Scientist: The target is a heavy metal transport/detoxification protein from Thermotogae, possibly a single domain of it: MKIWIDGMSCEHCRKRVERQLEMLEEVRKVSVDLDSGIAFLSGAGLTPDRIVEAIKNAGYEVKEIEED

The starting binder is a nanobody: QVQLQESGGGLVQAGGSLRLSCAASGRRLSFYNIGWFRQAPGKEREFVAAILAVGDPTKYVDSVKGRFTISRDNSKNTVYLEMNSLKPEDTAVYYCGARRYTKDVTEVETRSDYWGQGTQVTVSS

The two are predicted to dock like this:
């Protein structure tokens, strides 16, 4: 799953996003790439509502979600 | 690789009701904005209704408001279009389309990444 994130420009930003996504119990793996602004996510029972909320809690906005 | 299959179309009298289903395989529809579209003979495909991925807000074209209801059942990976008070003008092939989530919710009215094969709805006078 690919999540495009607006406003993420620094390593501290990346870590905040990573931490918020890892707090979701349905999440198995997170990899956040600063250069592309994409979070790569895997897990079971993932929902768009919780992902969008987690990114908002980290201080950023989800631009796009691609399940692939 | 989302495969969408519409069902529930058929022949119905004016004033009647039908419920269309859009079932998906390969991917979870919960991550997609889902639209229903229709195409009458000799016309361009037009937007009918949509249900959005985050929060499940719904949108309708004015001509079907109050008559059609879109809903989603994520446990069955299926979206429904309940059509009531049908008119001969509703006669068309109905398609469901899946659009990846974006924060620009208006995209669902004009774009889909995946389309079903369509189901015929015919409303007799």

Where does it sit?

Colleague: Along a target strand, Val62 to Glu66, the acidic tail beyond it, and a helix around Pro48. Numbering is sequential along each chain, not an antibody scheme. All structures and binding effects here are computed, not measured.

Scientist: Which way does affinity move with the binder mutations S30D/Y101L?

Colleague: Sharply downward, the predictions say, so the start remains the working design. Binder Tyr101, in CDR3, rests against target Val52, Val62, Glu64 and Ile65, pairing backbones with Ile65. Binder Ser30, in CDR1, only grazes target Pro48. The variant cannot be placed reliably, and neither mutation can be blamed alone.

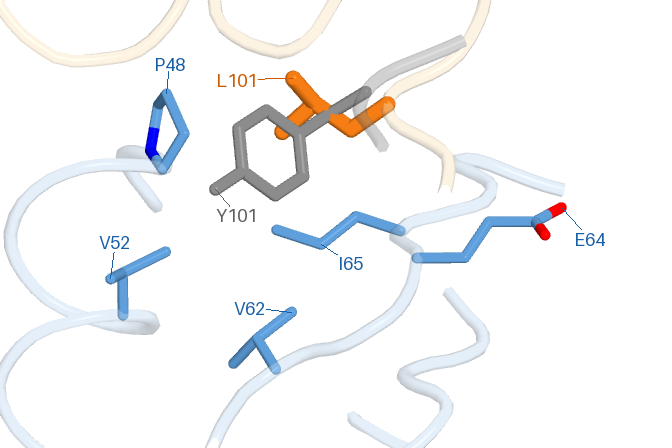
Y101L overlaid on the earlier pose, with the old side chain gray, the new one orange, and target Pro48, Val52, Val62, Glu64 and Ile65 blue. Only one of the repeated predictions is pictured each time, with dashes for its possible hydrogen bonds; the discussion ignores those that don't recur across predictions.

Scientist: Is S30I/K103S favorable for binding?

Colleague: Yes, it is predicted to be, and it becomes the working design. Binder Ile30 now lies against target Thr47 and Pro48. In CDR3, Ser103 gives up lysine's salt bridges to target Asp6 and Glu61 but keeps the backbone hydrogen bond with Lys63. Added nonpolar contact may help, though this round cannot separate the mutations.

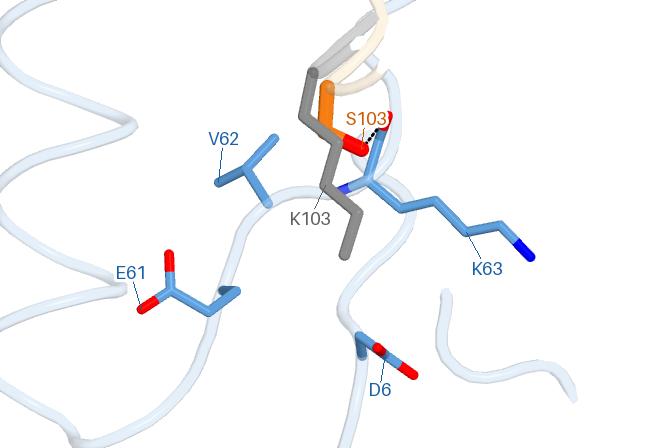
K103S with target Asp6, Glu61, Val62 and Lys63.

Scientist: Is the Y101F variant a poorer binder than the working design?

Colleague: No, it is modelled as equivalent, and Tyr101 stays. Phenylalanine keeps the contacts with target Val62, Glu64 and Ile65, suggesting the hydroxyl is dispensable. Binder Val54 also picks up target Asp49.

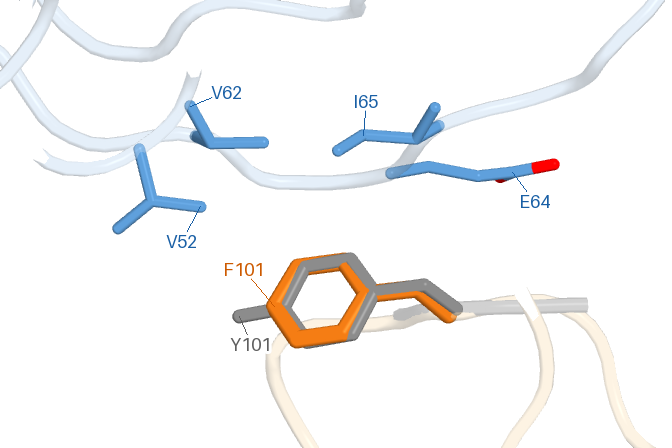
Y101F with target Val52, Val62, Glu64 and Ile65.

Scientist: Does F31Q/V54F sacrifice binding strength?

Colleague: Yes, predicted strength falls steeply, so both are dropped. Binder Phe31 nestles among target Met1, Leu46, Thr47, Pro48, Ile51, Ile65 and Glu67, while Val54, in CDR2, meets target Pro48 and Val52. No dependable pose emerges. Glutamine may be too polar for that largely greasy patch, or phenylalanine too bulky at 54.

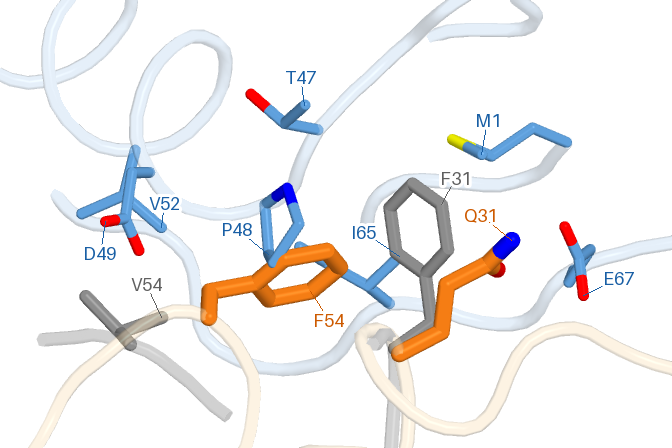
F31Q/V54F overlaid on the earlier pose, with target residues including Met1, Pro48, Val52 and Ile65.

Scientist: Where does affinity go with F31M?

Colleague: Upward, in the predictions, and Met31 joins the working design. Of the ring's partners, it keeps only target Met1, Pro48 and Glu67. Binder Ala53 gains contact with target Pro48 as binder Ile30 loses it. A flexible nonpolar chain may let the loops settle better, but the contacts alone don't explain the gain.

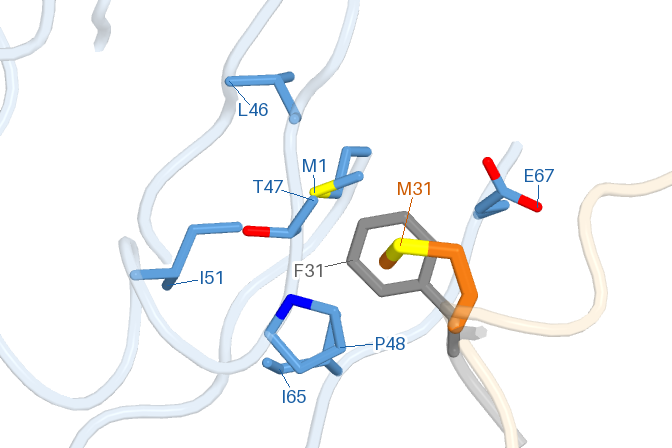
F31M with target residues including Met1, Pro48, Ile51 and Glu67.

Scientist: Could you say whether Y101I is favorable?

Colleague: It is computed to be strongly unfavorable and is discarded. Binder Tyr101 now covers target Val52, Val62 and Ile65, whereas the isoleucine variant finds no convincing placement. Since phenylalanine is tolerated, a flat ring seems to matter beyond simple greasiness.

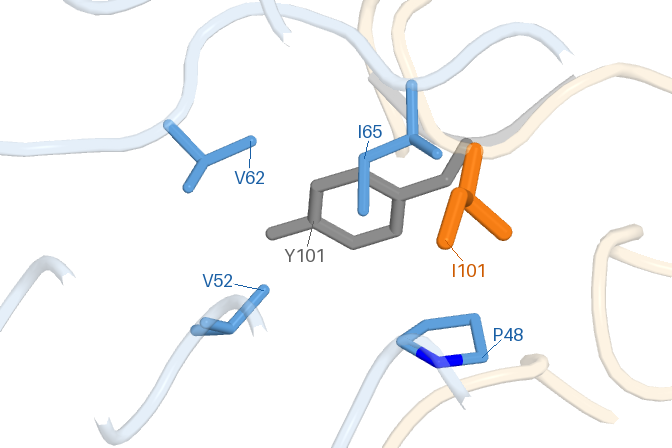
Y101I overlaid on the earlier pose, with target Pro48, Val52, Val62 and Ile65.

Scientist: Does I30V make a poorer binder?

Colleague: No, an equivalent one is expected, so Ile30 stays. Valine, also nonpolar and branched at its beta carbon, still reaches target Thr47. Binder Met31 loses touch with target Glu67 at no evident cost.

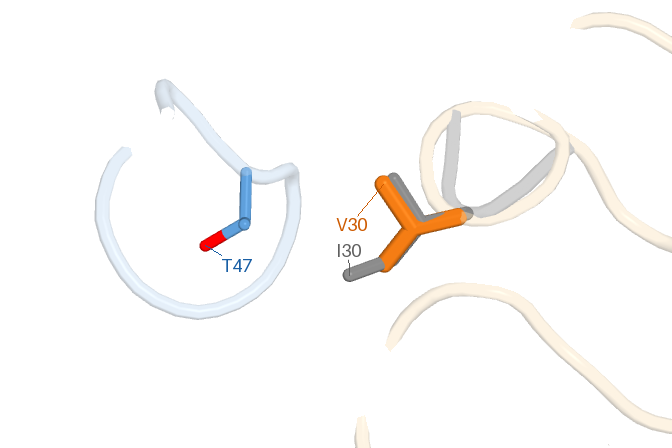
I30V with target Thr47.

Scientist: Does I30T give up binding strength?

Colleague: Yes, predicted strength drops, and Ile30 is kept. Threonine loses target Thr47 and merely brushes Pro48. It has nearly valine's shape, with a hydroxyl replacing a methyl, so polarity is the likely problem.

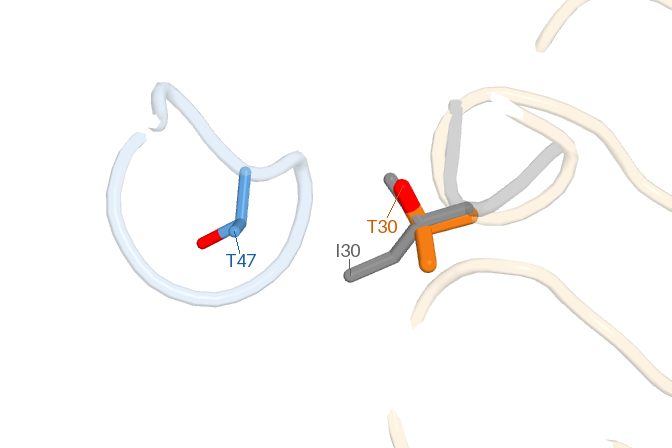
I30T with target Thr47.

Scientist: Which direction does affinity take with T102E?

Colleague: Far downward, as modelled, so Thr102 remains. That binder threonine leans on target Glu64, and the variant has no reliable pose. Glutamate would put a negative charge beside an acidic side chain, making repulsion plausible.

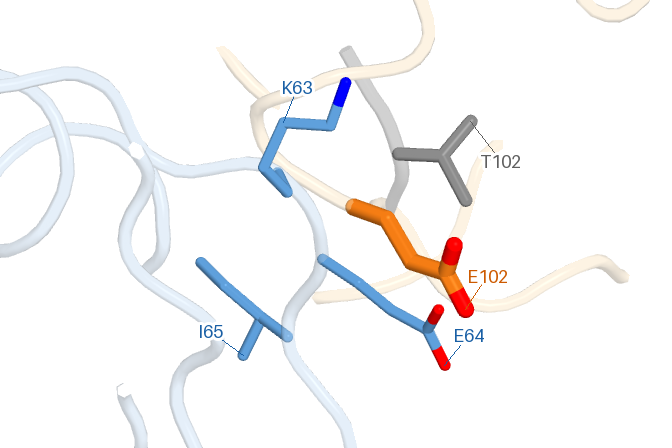
T102E overlaid on the earlier pose, with target Lys63, Glu64 and Ile65.

Scientist: Is R100G/Y101F a favorable change?

Colleague: No, it is predicted to be very unfavorable and is not adopted. Binder Arg100 forms salt bridges with target Glu64 and Glu66, while glycine holds no lasting contact. Binder Thr102 also loses target Glu64. Phe101 keeps tyrosine's contacts and is neutral alone in an earlier round, so suspicion falls on R100G, which removes a positive charge and may loosen the loop.

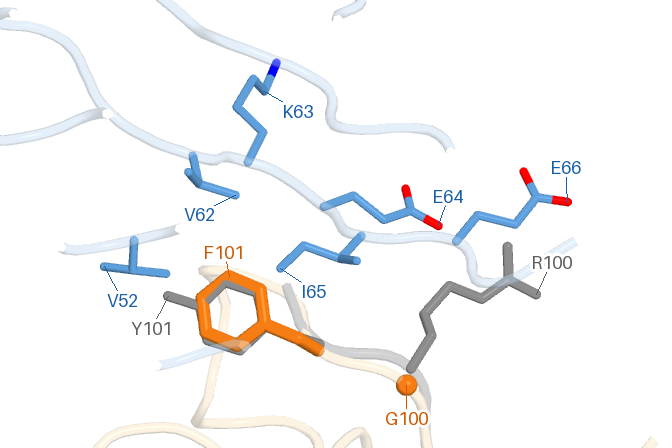
R100G/Y101F with target Val52 and Val62 through Glu66.

Scientist: Is the Y32S variant a poorer binder?

Colleague: Yes, much poorer by prediction, so Tyr32 stays. This binder tyrosine only skims target Glu67, and serine makes no consistent contact. Binder Arg27 loses its hydrogen bond to the backbone of target Asp68, while binder Ser103 gains one to that of target Lys63. These shifts hardly explain such a loss; perhaps the ring supports the binder's own loops.

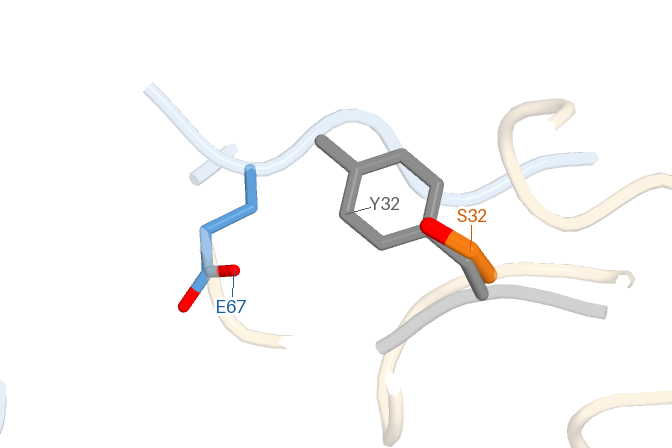
Y32S with target Glu67.

Scientist: Does V54A/S103T cost binding strength?

Colleague: Yes, the computed cost is large, and neither is kept. Binder Ala54 adds target Asp49 and Val52 to valine's contact with Pro48, but binder Gly55 loses its backbone hydrogen bond to Asp49. Thr103 holds target Lys63 as serine does. The lost bond may matter, though either mutation could be responsible.

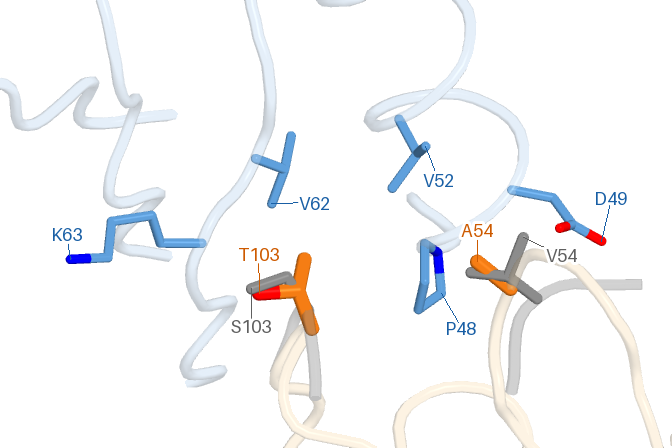
V54A/S103T with target Pro48, Asp49, Val52, Val62 and Lys63.

Scientist: How does affinity move with G55H?

Colleague: Predicted affinity stays put, as does the working design. Binder His55 keeps the hydrogen bond to target Asp49. That bond comes from the backbone, which may be why a side chain changes little.

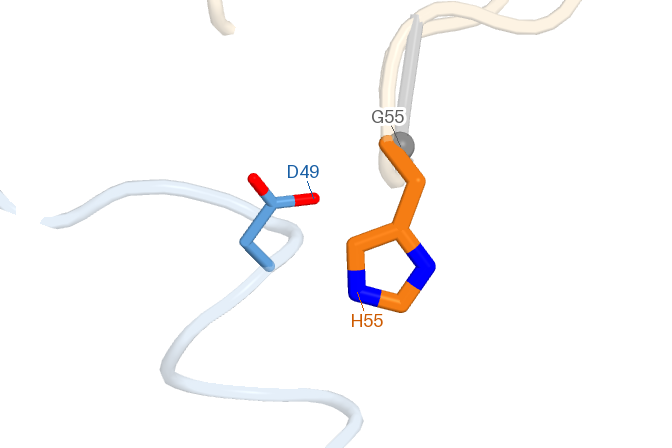
G55H with target Asp49.

Scientist: Would you call I30L/V54I favorable?

Colleague: No, it is modelled as unfavorable and is set aside. Binder Leu30, branching farther out than isoleucine, leaves target Thr47 for glancing contact with Leu46 and Pro48. Binder Ile54 adds target Asp49 and Val52, but neighboring Ala53 loses target Pro48, and Gly55 its bond to target Asp49. Either loop could account for the decline.

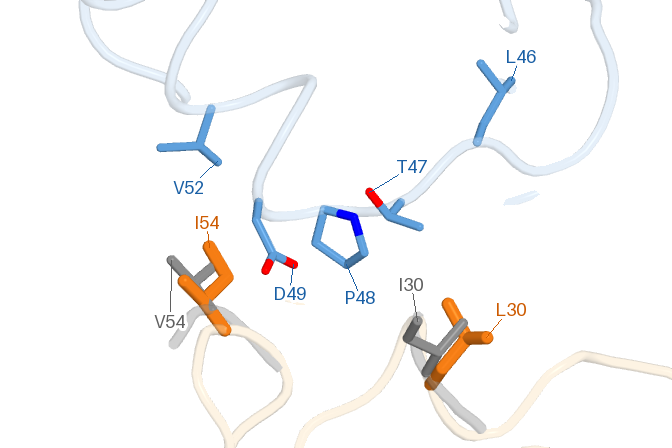
I30L/V54I with target Leu46, Thr47, Pro48, Asp49 and Val52.

Scientist: Does the I30S variant bind more poorly than the working design?

Colleague: Yes, it is expected to, so Ile30 remains. Restoring serine trades contact with target Thr47 for a faint touch on Pro48. This isolates position 30 and suggests isoleucine contributes to the earlier S30I/K103S gain.

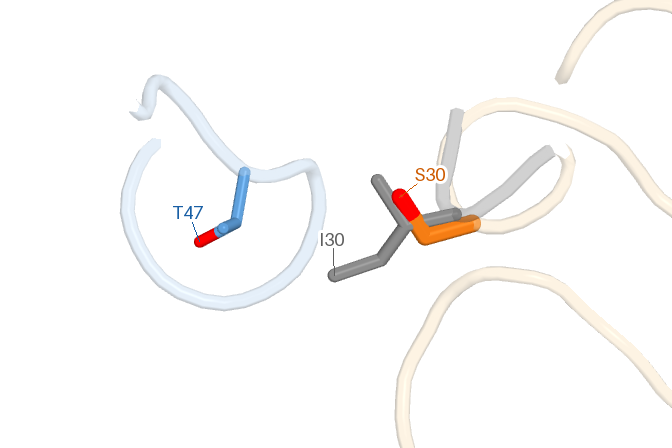
I30S with target Thr47.

Scientist: Does Y101V sacrifice strength?

Colleague: Yes, a great deal in the predictions, and Tyr101 stays. The variant cannot be positioned with confidence. Valine is probably unable to span target Val52, Val62 and Ile65 as a ring does.

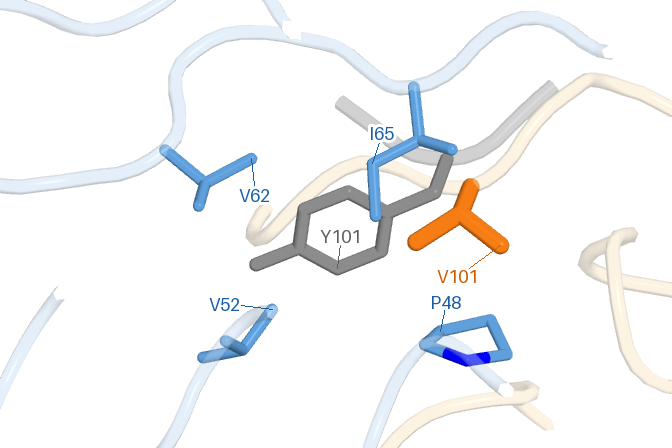
Y101V overlaid on the earlier pose, with target Pro48, Val52, Val62 and Ile65.

Scientist: Which design comes out best overall?

Colleague: S30I/F31M/K103S, predicted to bind far better than the start, with moderate confidence in its modelled interface. Its sequence is: QVQLQESGGGLVQAGGSLRLSCAASGRRLIMYNIGWFRQAPGKEREFVAAILAVGDPTKYVDSVKGRFTISRDNSKNTVYLEMNSLKPEDTAVYYCGARRYTSDVTEVETRSDYWGQGTQVTVSS

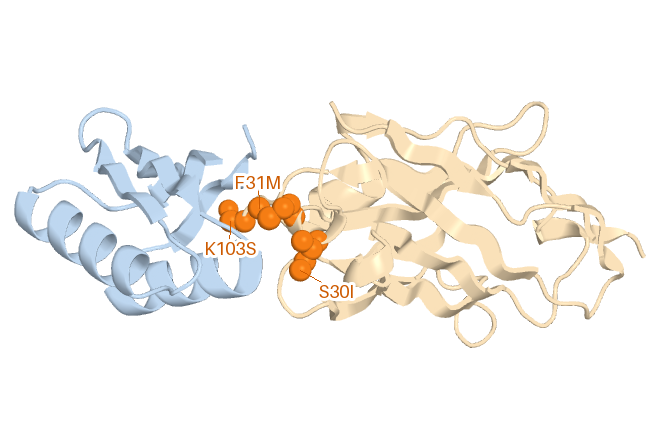
The whole final complex, target pale blue and binder pale orange, with the S30I/F31M/K103S side chains as orange spheres.

Scientist: So what does this target want from a binder?

Colleague: The predictions favor a CDR3 running along the target strand, with binder positions 101 and 103 pairing backbones with target Ile65 and Lys63. They favor an aromatic ring at 101 and arginine at 100, facing target Glu64 and Glu66. Serine suffices at 103.

In CDR1, they favor isoleucine or valine at 30 against target Thr47, methionine at 31 against target Met1 and Pro48, and keeping Tyr32. Binder Arg27 and Arg28 engage the acidic tail, though neither is varied. In CDR2, they lean toward keeping Val54 and the backbone bond from 55 to target Asp49.

They disfavor small polar residues at binder position 30, serine at 32, branched aliphatic chains at 101 and glutamate at 102. Glutamine at 31, glycine at 100 and replacements at 54 also look risky, but that evidence comes only from paired mutations.